Shaping a minibinder for an ACT domain-containing protein

Our target is an ACT domain-containing protein from Geodermatophilaceae.

The target sequence: MFPRHGHIPNAARLHITVTDVDGVQRVLTLLAGRRHAFTRFEAEEAGAGRWALRLDLITDPERLALLATRLHRLPSVLDVDTHWGAALSATA

The starting binder: EVEEEIEENGGSIIIRFEYNAEIRVKLGEKSEEERERIILEKFEEEMKKFITHILPVLNEALKSGKKFKKLTVRVPLTVEEEEEEQ

Here is the predicted structure of the unmutated complex.
Amino acid sequence: MFPRHGHIPNAARLHITVTDVDGVQRVLTLLAGRRHAFTRFEAEEAGAGRWALRLDLITDPERLALLATRLHRLPSVLDVDTHWGAALSATA
Amino acid sequence: EVEEEIEENGGSIIIRFEYNAEIRVKLGEKSEEERERIILEKFEEEMKKFITHILPVLNEALKSGKKFKKLTVRVPLTVEEEEEEQ
């Protein structure tokens, strides 16, 4: 069962790979500028200068899609993997 | 309300933030959709302020010349519906 009428923001999880630590700053700056609300943000070095970012958002499908598009455009971003409603809803 | 911790372990830096986003709102007799929208808008406003705080700390760590290894940010959200109590 998934929510349809409540218009309650669903939880989304993003995994982002960036080429350097400057990418971490760029992602955070984007989140601030676009006023995205997250409950968790983790950035950890993943070897070879790369960084693995994990982001838990409270958002809606339209905003999530737009955010993913914006993230893909950032110079340091190699990959963006989105999981709508994944970890916290009935259909991960 | 922001709790920050910077750990230096040898030549490595780990930065942790915990920001308890306590949102106090008067929701009254609003629909669930309106209540959620109000809460989310307040949370987004607080998040912008919080991220603006994080960025200088991260930049300082990068300028230190030490190996920055990890940033962890947790933002537990607490919503208190108010009618003048507390």

Every structure and every change in binding here comes from computation, not measurement.

We begin with p.Leu71Val, and once it is made, the binder is predicted to grip more loosely than the baseline, our best design so far. Leu71, on a binder strand, rests against target Phe41 and makes a backbone hydrogen bond with target Ala43. Valine keeps the bond but loses the packing, and binder Ile51 slips off target Leu28 and Leu31. A short, branched side chain may fit poorly here, so we keep leucine.

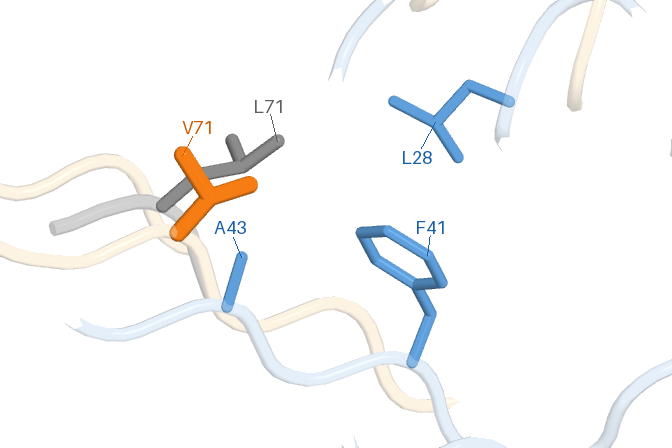
Here is p.Leu71Val near target Leu28, Phe41 and Ala43, with the old side chain gray, the new one orange and target residues blue. These views use one predicted model apiece and draw its polar contacts as dashes; the description keeps to bonds found in a majority of the models.

Next we evaluate p.Lys48Ala, which helps predicted binding. On the binder's helix, both lysine and alanine only graze target Ala32 and Arg35, so the contacts don't explain the gain. Perhaps removing a positive charge near that arginine helps. This becomes the baseline.

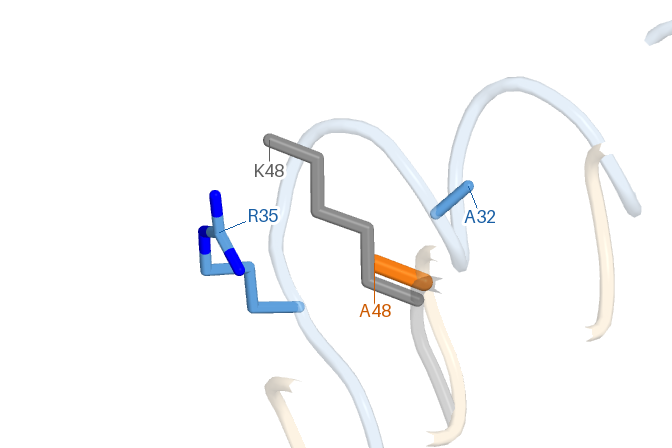
We see p.Lys48Ala beside target Ala32 and Arg35.

The binder bearing p.Leu40Phe underperforms the baseline in the prediction. Leu40, on the same helix, lies against target Ile58. Phenylalanine keeps that contact and reaches target Asn10 too, but the ring may be awkwardly bulky. An extra contact need not pay, and leucine stays.

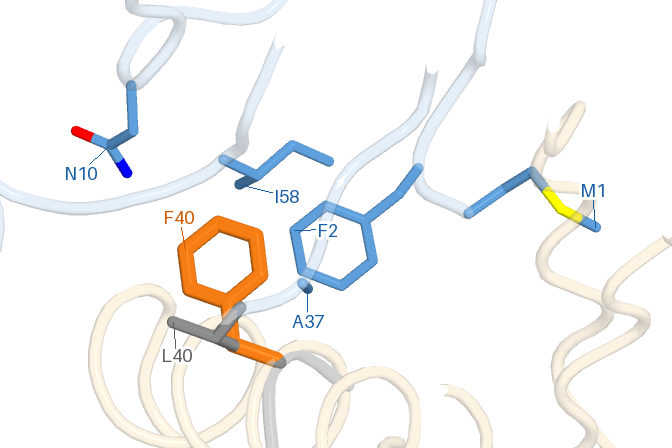
This is p.Leu40Phe with target Phe2, Asn10, Ala37 and Ile58.

The complex with the p.Arg74Thr variant is expected to bind about as tightly as the baseline. Arg74, on the binder strand, sits near the like charge of target Arg40. Threonine removes that pairing and just brushes target Thr39 and Arg40, while binder Lys69 gains a salt bridge to target Glu45. It sounds attractive, yet brings no net gain, so we leave it.

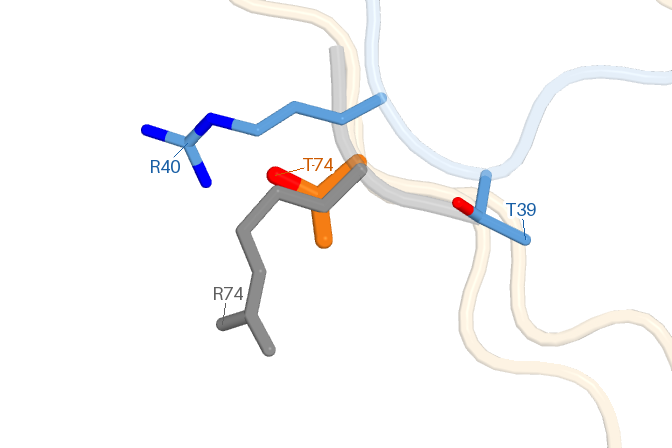
Target Thr39 and Arg40 accompany p.Arg74Thr.

With p.Leu58Pro and p.Val75Ile together, the modelled hold on the target is essentially unchanged. In the helix, proline keeps leucine's contact with target Gln25 and adds target Leu28, although binder Ile51 loses some packing. On the strand, isoleucine touches target Phe38 and Thr39 as valine does. Proline usually strains a helix, but gains and losses may cancel. We adopt neither.

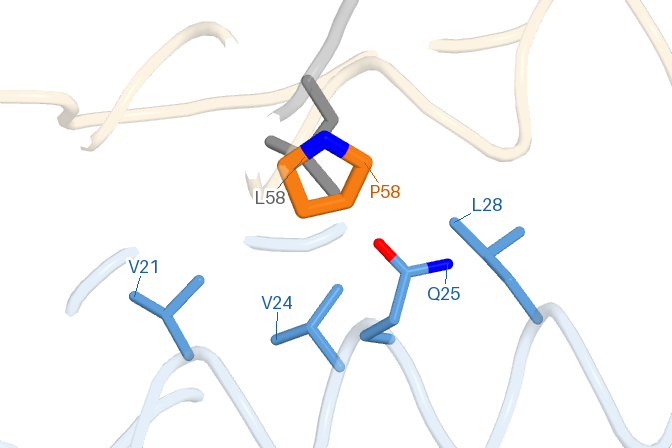
Here p.Leu58Pro appears with target Val21, Val24, Gln25 and Leu28.

Now two replacements are made, p.Lys67Arg and p.Lys70His, and the predicted outcome is a steep decline. Beforehand, the binder's loop residue Lys67 has no lasting target contact, while its strand residue Lys70 leans on target Glu44. Afterwards the complex cannot be placed reliably, so we can neither read new contacts nor blame one replacement. Both are dropped.

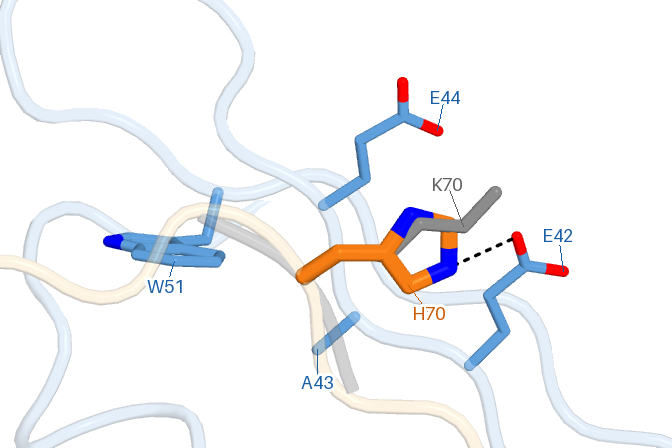
We see p.Lys70His near target Glu42, Ala43, Glu44 and Trp51.

Once p.Val75Thr is made, the binder is expected to grip more loosely than the baseline. Threonine has nearly valine's shape, keeps the backbone bond to target Thr39, and even adds a hydrogen bond to the backbone of target Phe38. But the packing against both residues goes. Since isoleucine preserves it, this spot seems to prefer a hydrophobic side chain. Valine stays.

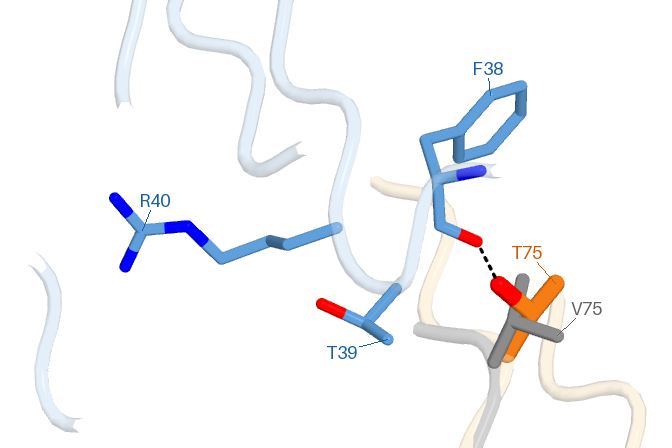
This is p.Val75Thr beside target Phe38, Thr39 and Arg40.

We then evaluate p.Phe43Glu, which badly hurts predicted binding. From the binder helix, Phe43 covers target Ala37, Thr39 and Ile58. With glutamate, no trustworthy arrangement of the complex emerges. Putting a charge on this largely nonpolar patch is probably costly, as is losing the ring, which we retain.

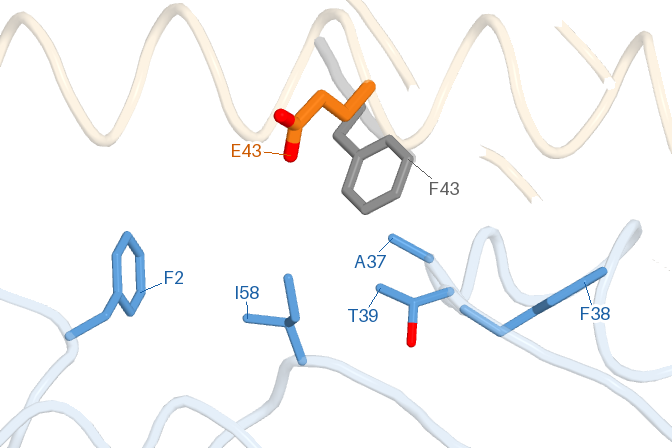
Target Phe2, Ala37, Phe38, Thr39 and Ile58 surround p.Phe43Glu.

The binder bearing p.Met47Ile and p.Lys69Asp is predicted to fall far short of the baseline. In the helix, methionine reaches target Ala37 and Phe38, while isoleucine reaches only Phe38. In the loop, aspartate loses lysine's backbone bond to target Glu45 and may repel that residue. Either replacement could be responsible, and we discard both.

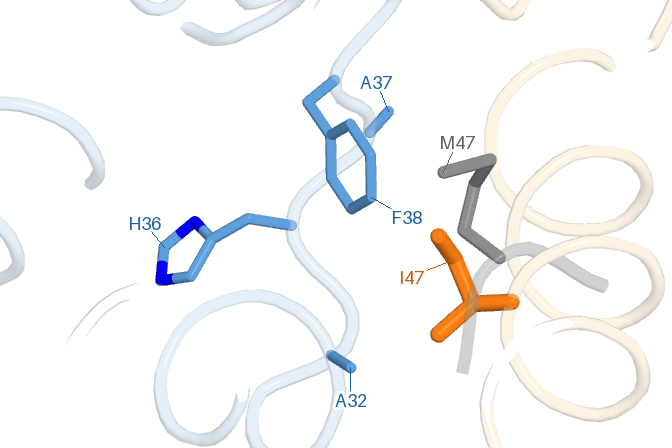
Here is p.Met47Ile with target Ala32, His36, Ala37 and Phe38.

The complex with the variant carrying p.Ile39Ala and p.Glu81Phe binds more tightly than the baseline, by prediction. Helix position 39 touches target Phe2 both before and after, and strand position 81 has no steady target contact either way. What's new is that binder Val79 also meets target Phe2. Perhaps that ring settles in better, but we cannot split the credit. Both join Ala48 in the baseline.

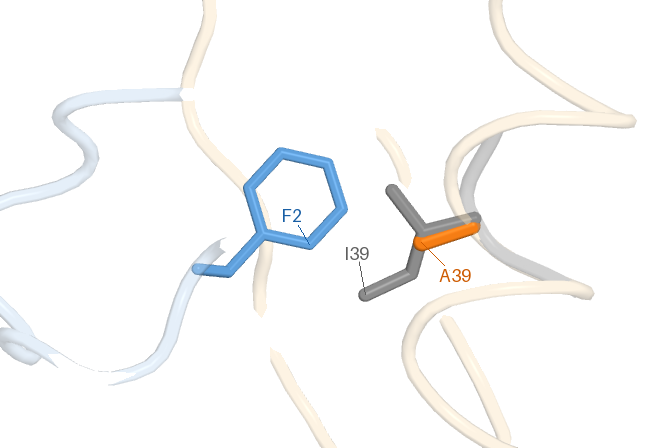
We see p.Ile39Ala next to target Phe2.

With p.Glu33Lys, the computed hold is about the same. Neither side chain at this helix position engages the target, which probably explains why reversing the charge matters so little. The baseline stands.

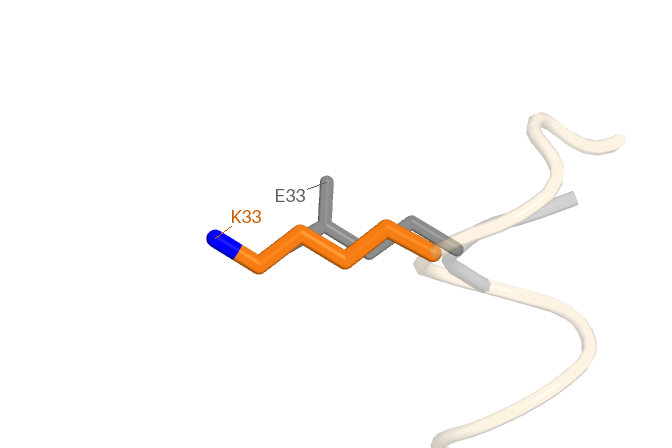
This is p.Glu33Lys, with no target residue close enough to draw.

Another pair is introduced, p.Leu40Ile and p.Leu71Met, and the predicted outcome is no real change. Isoleucine gives up target Ile58, methionine gives up target Phe41 while keeping the backbone bond to target Ala43, and binder Ala39 leaves target Phe2. The contacts don't explain this tolerance. They do warn us that losing Phe41 may not be the whole story for valine at 71. We keep both leucines.

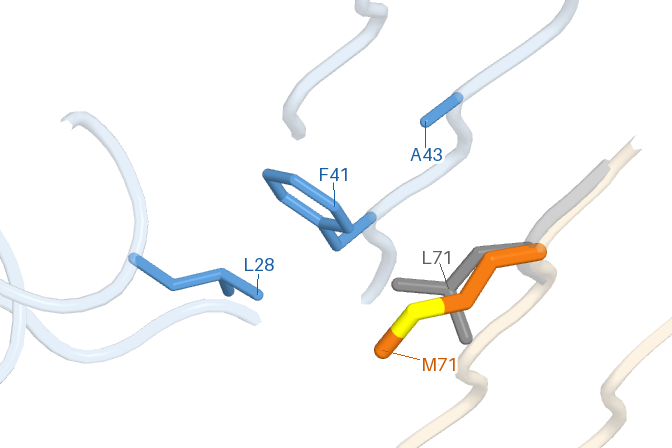
Here p.Leu71Met appears with target Leu28, Phe41 and Ala43.

Once p.Leu58Ala is made, the binder is predicted to grip far more loosely than the baseline. Alanine loses leucine's contact with target Gln25, binder Met47 loses target Ala37, and binder Ile51 loses target Leu31. A new hydrogen bond from binder Asn59 to target Gln25 doesn't compensate. Recall that proline, tolerated in its pair, still touches Gln25, so filling this space seems to matter. Leucine stays.

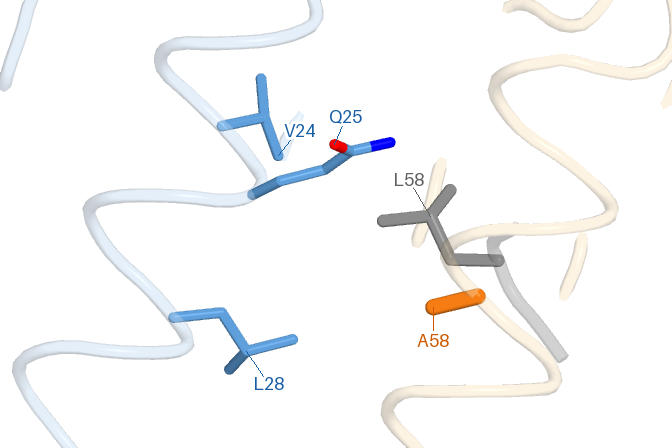
Target Val24, Gln25 and Leu28 are shown with p.Leu58Ala.

We evaluate p.Lys70Ser with p.Arg74Thr, which together neither help nor hurt predicted binding. Serine still rests on target Glu44, and threonine hydrogen-bonds to target Arg40, which arginine only skims in this baseline. Binder Lys69 loses its backbone bond to target Glu45. Neither long, positive side chain on the strand seems essential, but the baseline stands.

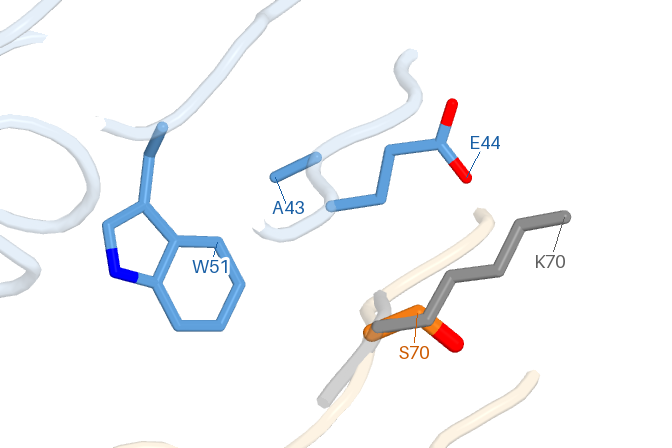
We see p.Lys70Ser beside target Ala43, Glu44 and Trp51.

The binder bearing p.Glu5Lys and p.Phe68Leu is expected to perform like the baseline. Position 5, on the binder's first strand, makes no stable target contact either way. In the loop, Phe68 touches target Val21 and Trp51, and leucine keeps only Trp51. A smaller hydrophobic residue apparently suffices, though we carry neither replacement forward.

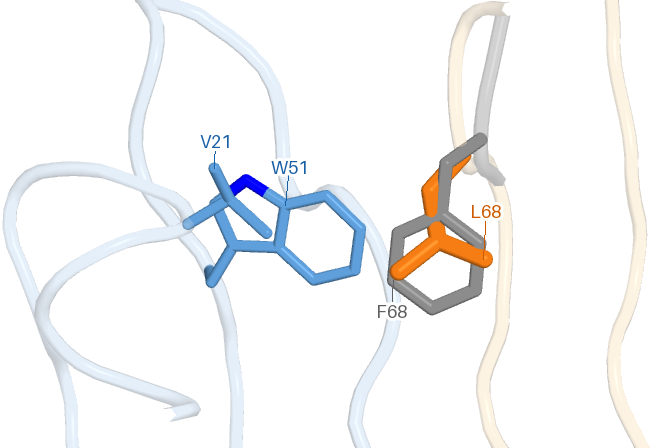
This is p.Phe68Leu with target Val21 and Trp51.

The complex with the p.Phe43Val variant is predicted to bind less tightly than the baseline. Valine keeps target Ala37 and picks up target Phe2, but loses target Thr39 and Ile58. Binder Leu40 also loses target Ile58, and binder Val73 loses target Phe38. The setback is milder than with glutamate, suggesting that both nonpolar character and size count. Phenylalanine stays.

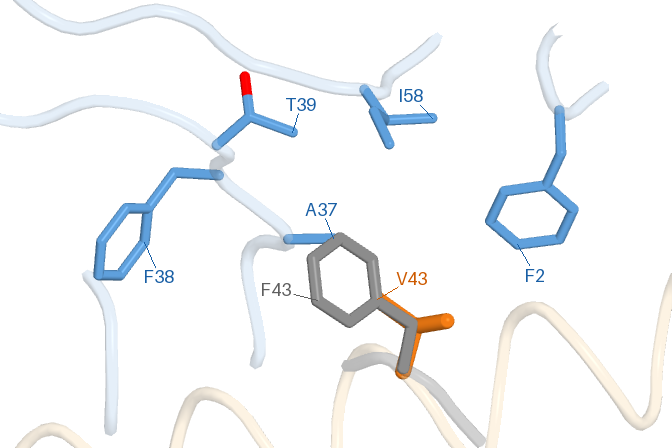
Here is p.Phe43Val among target Phe2, Ala37, Phe38, Thr39 and Ile58.

Our best design therefore carries p.Ile39Ala, p.Lys48Ala and p.Glu81Phe. It is predicted to bind far better than the starting binder, with a confidently modelled interface.

Its sequence is: EVEEEIEENGGSIIIRFEYNAEIRVKLGEKSEEERERIALEKFEEEMAKFITHILPVLNEALKSGKKFKKLTVRVPLTVEFEEEEQ

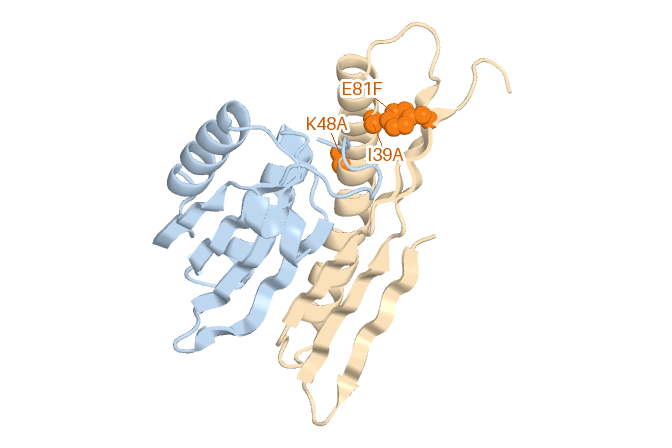
The final complex has the target pale blue, the binder pale orange and the changed side chains as orange spheres.

So what does this target want? The predictions favor a hydrophobic helix face beside a strand that pairs with the target's backbone. On the helix, they favor a large nonpolar ring at binder position 43, over target Ala37, Thr39 and Ile58, and enough side chain at 58 to meet target Gln25. Binder Met47 and Ile51 pack around target Phe38, though neither is tested alone. Small alanine is favored at 48, near target Arg35, and so is the pair Ala39 and Phe81, with the binder gathering around target Phe2.

On the strand, binder positions 71, 73 and 75 make backbone bonds to target Ala43, Phe41 and Thr39, with leucine favored over valine at 71 and a nonpolar side chain at 75. Binder positions 5, 33, 68 and 74 look more forgiving. The predictions argue against charge or a small residue at 43, alanine at 58, phenylalanine at 40 and threonine at 75, and against the pairs Arg67 with His70 and Ile47 with Asp69.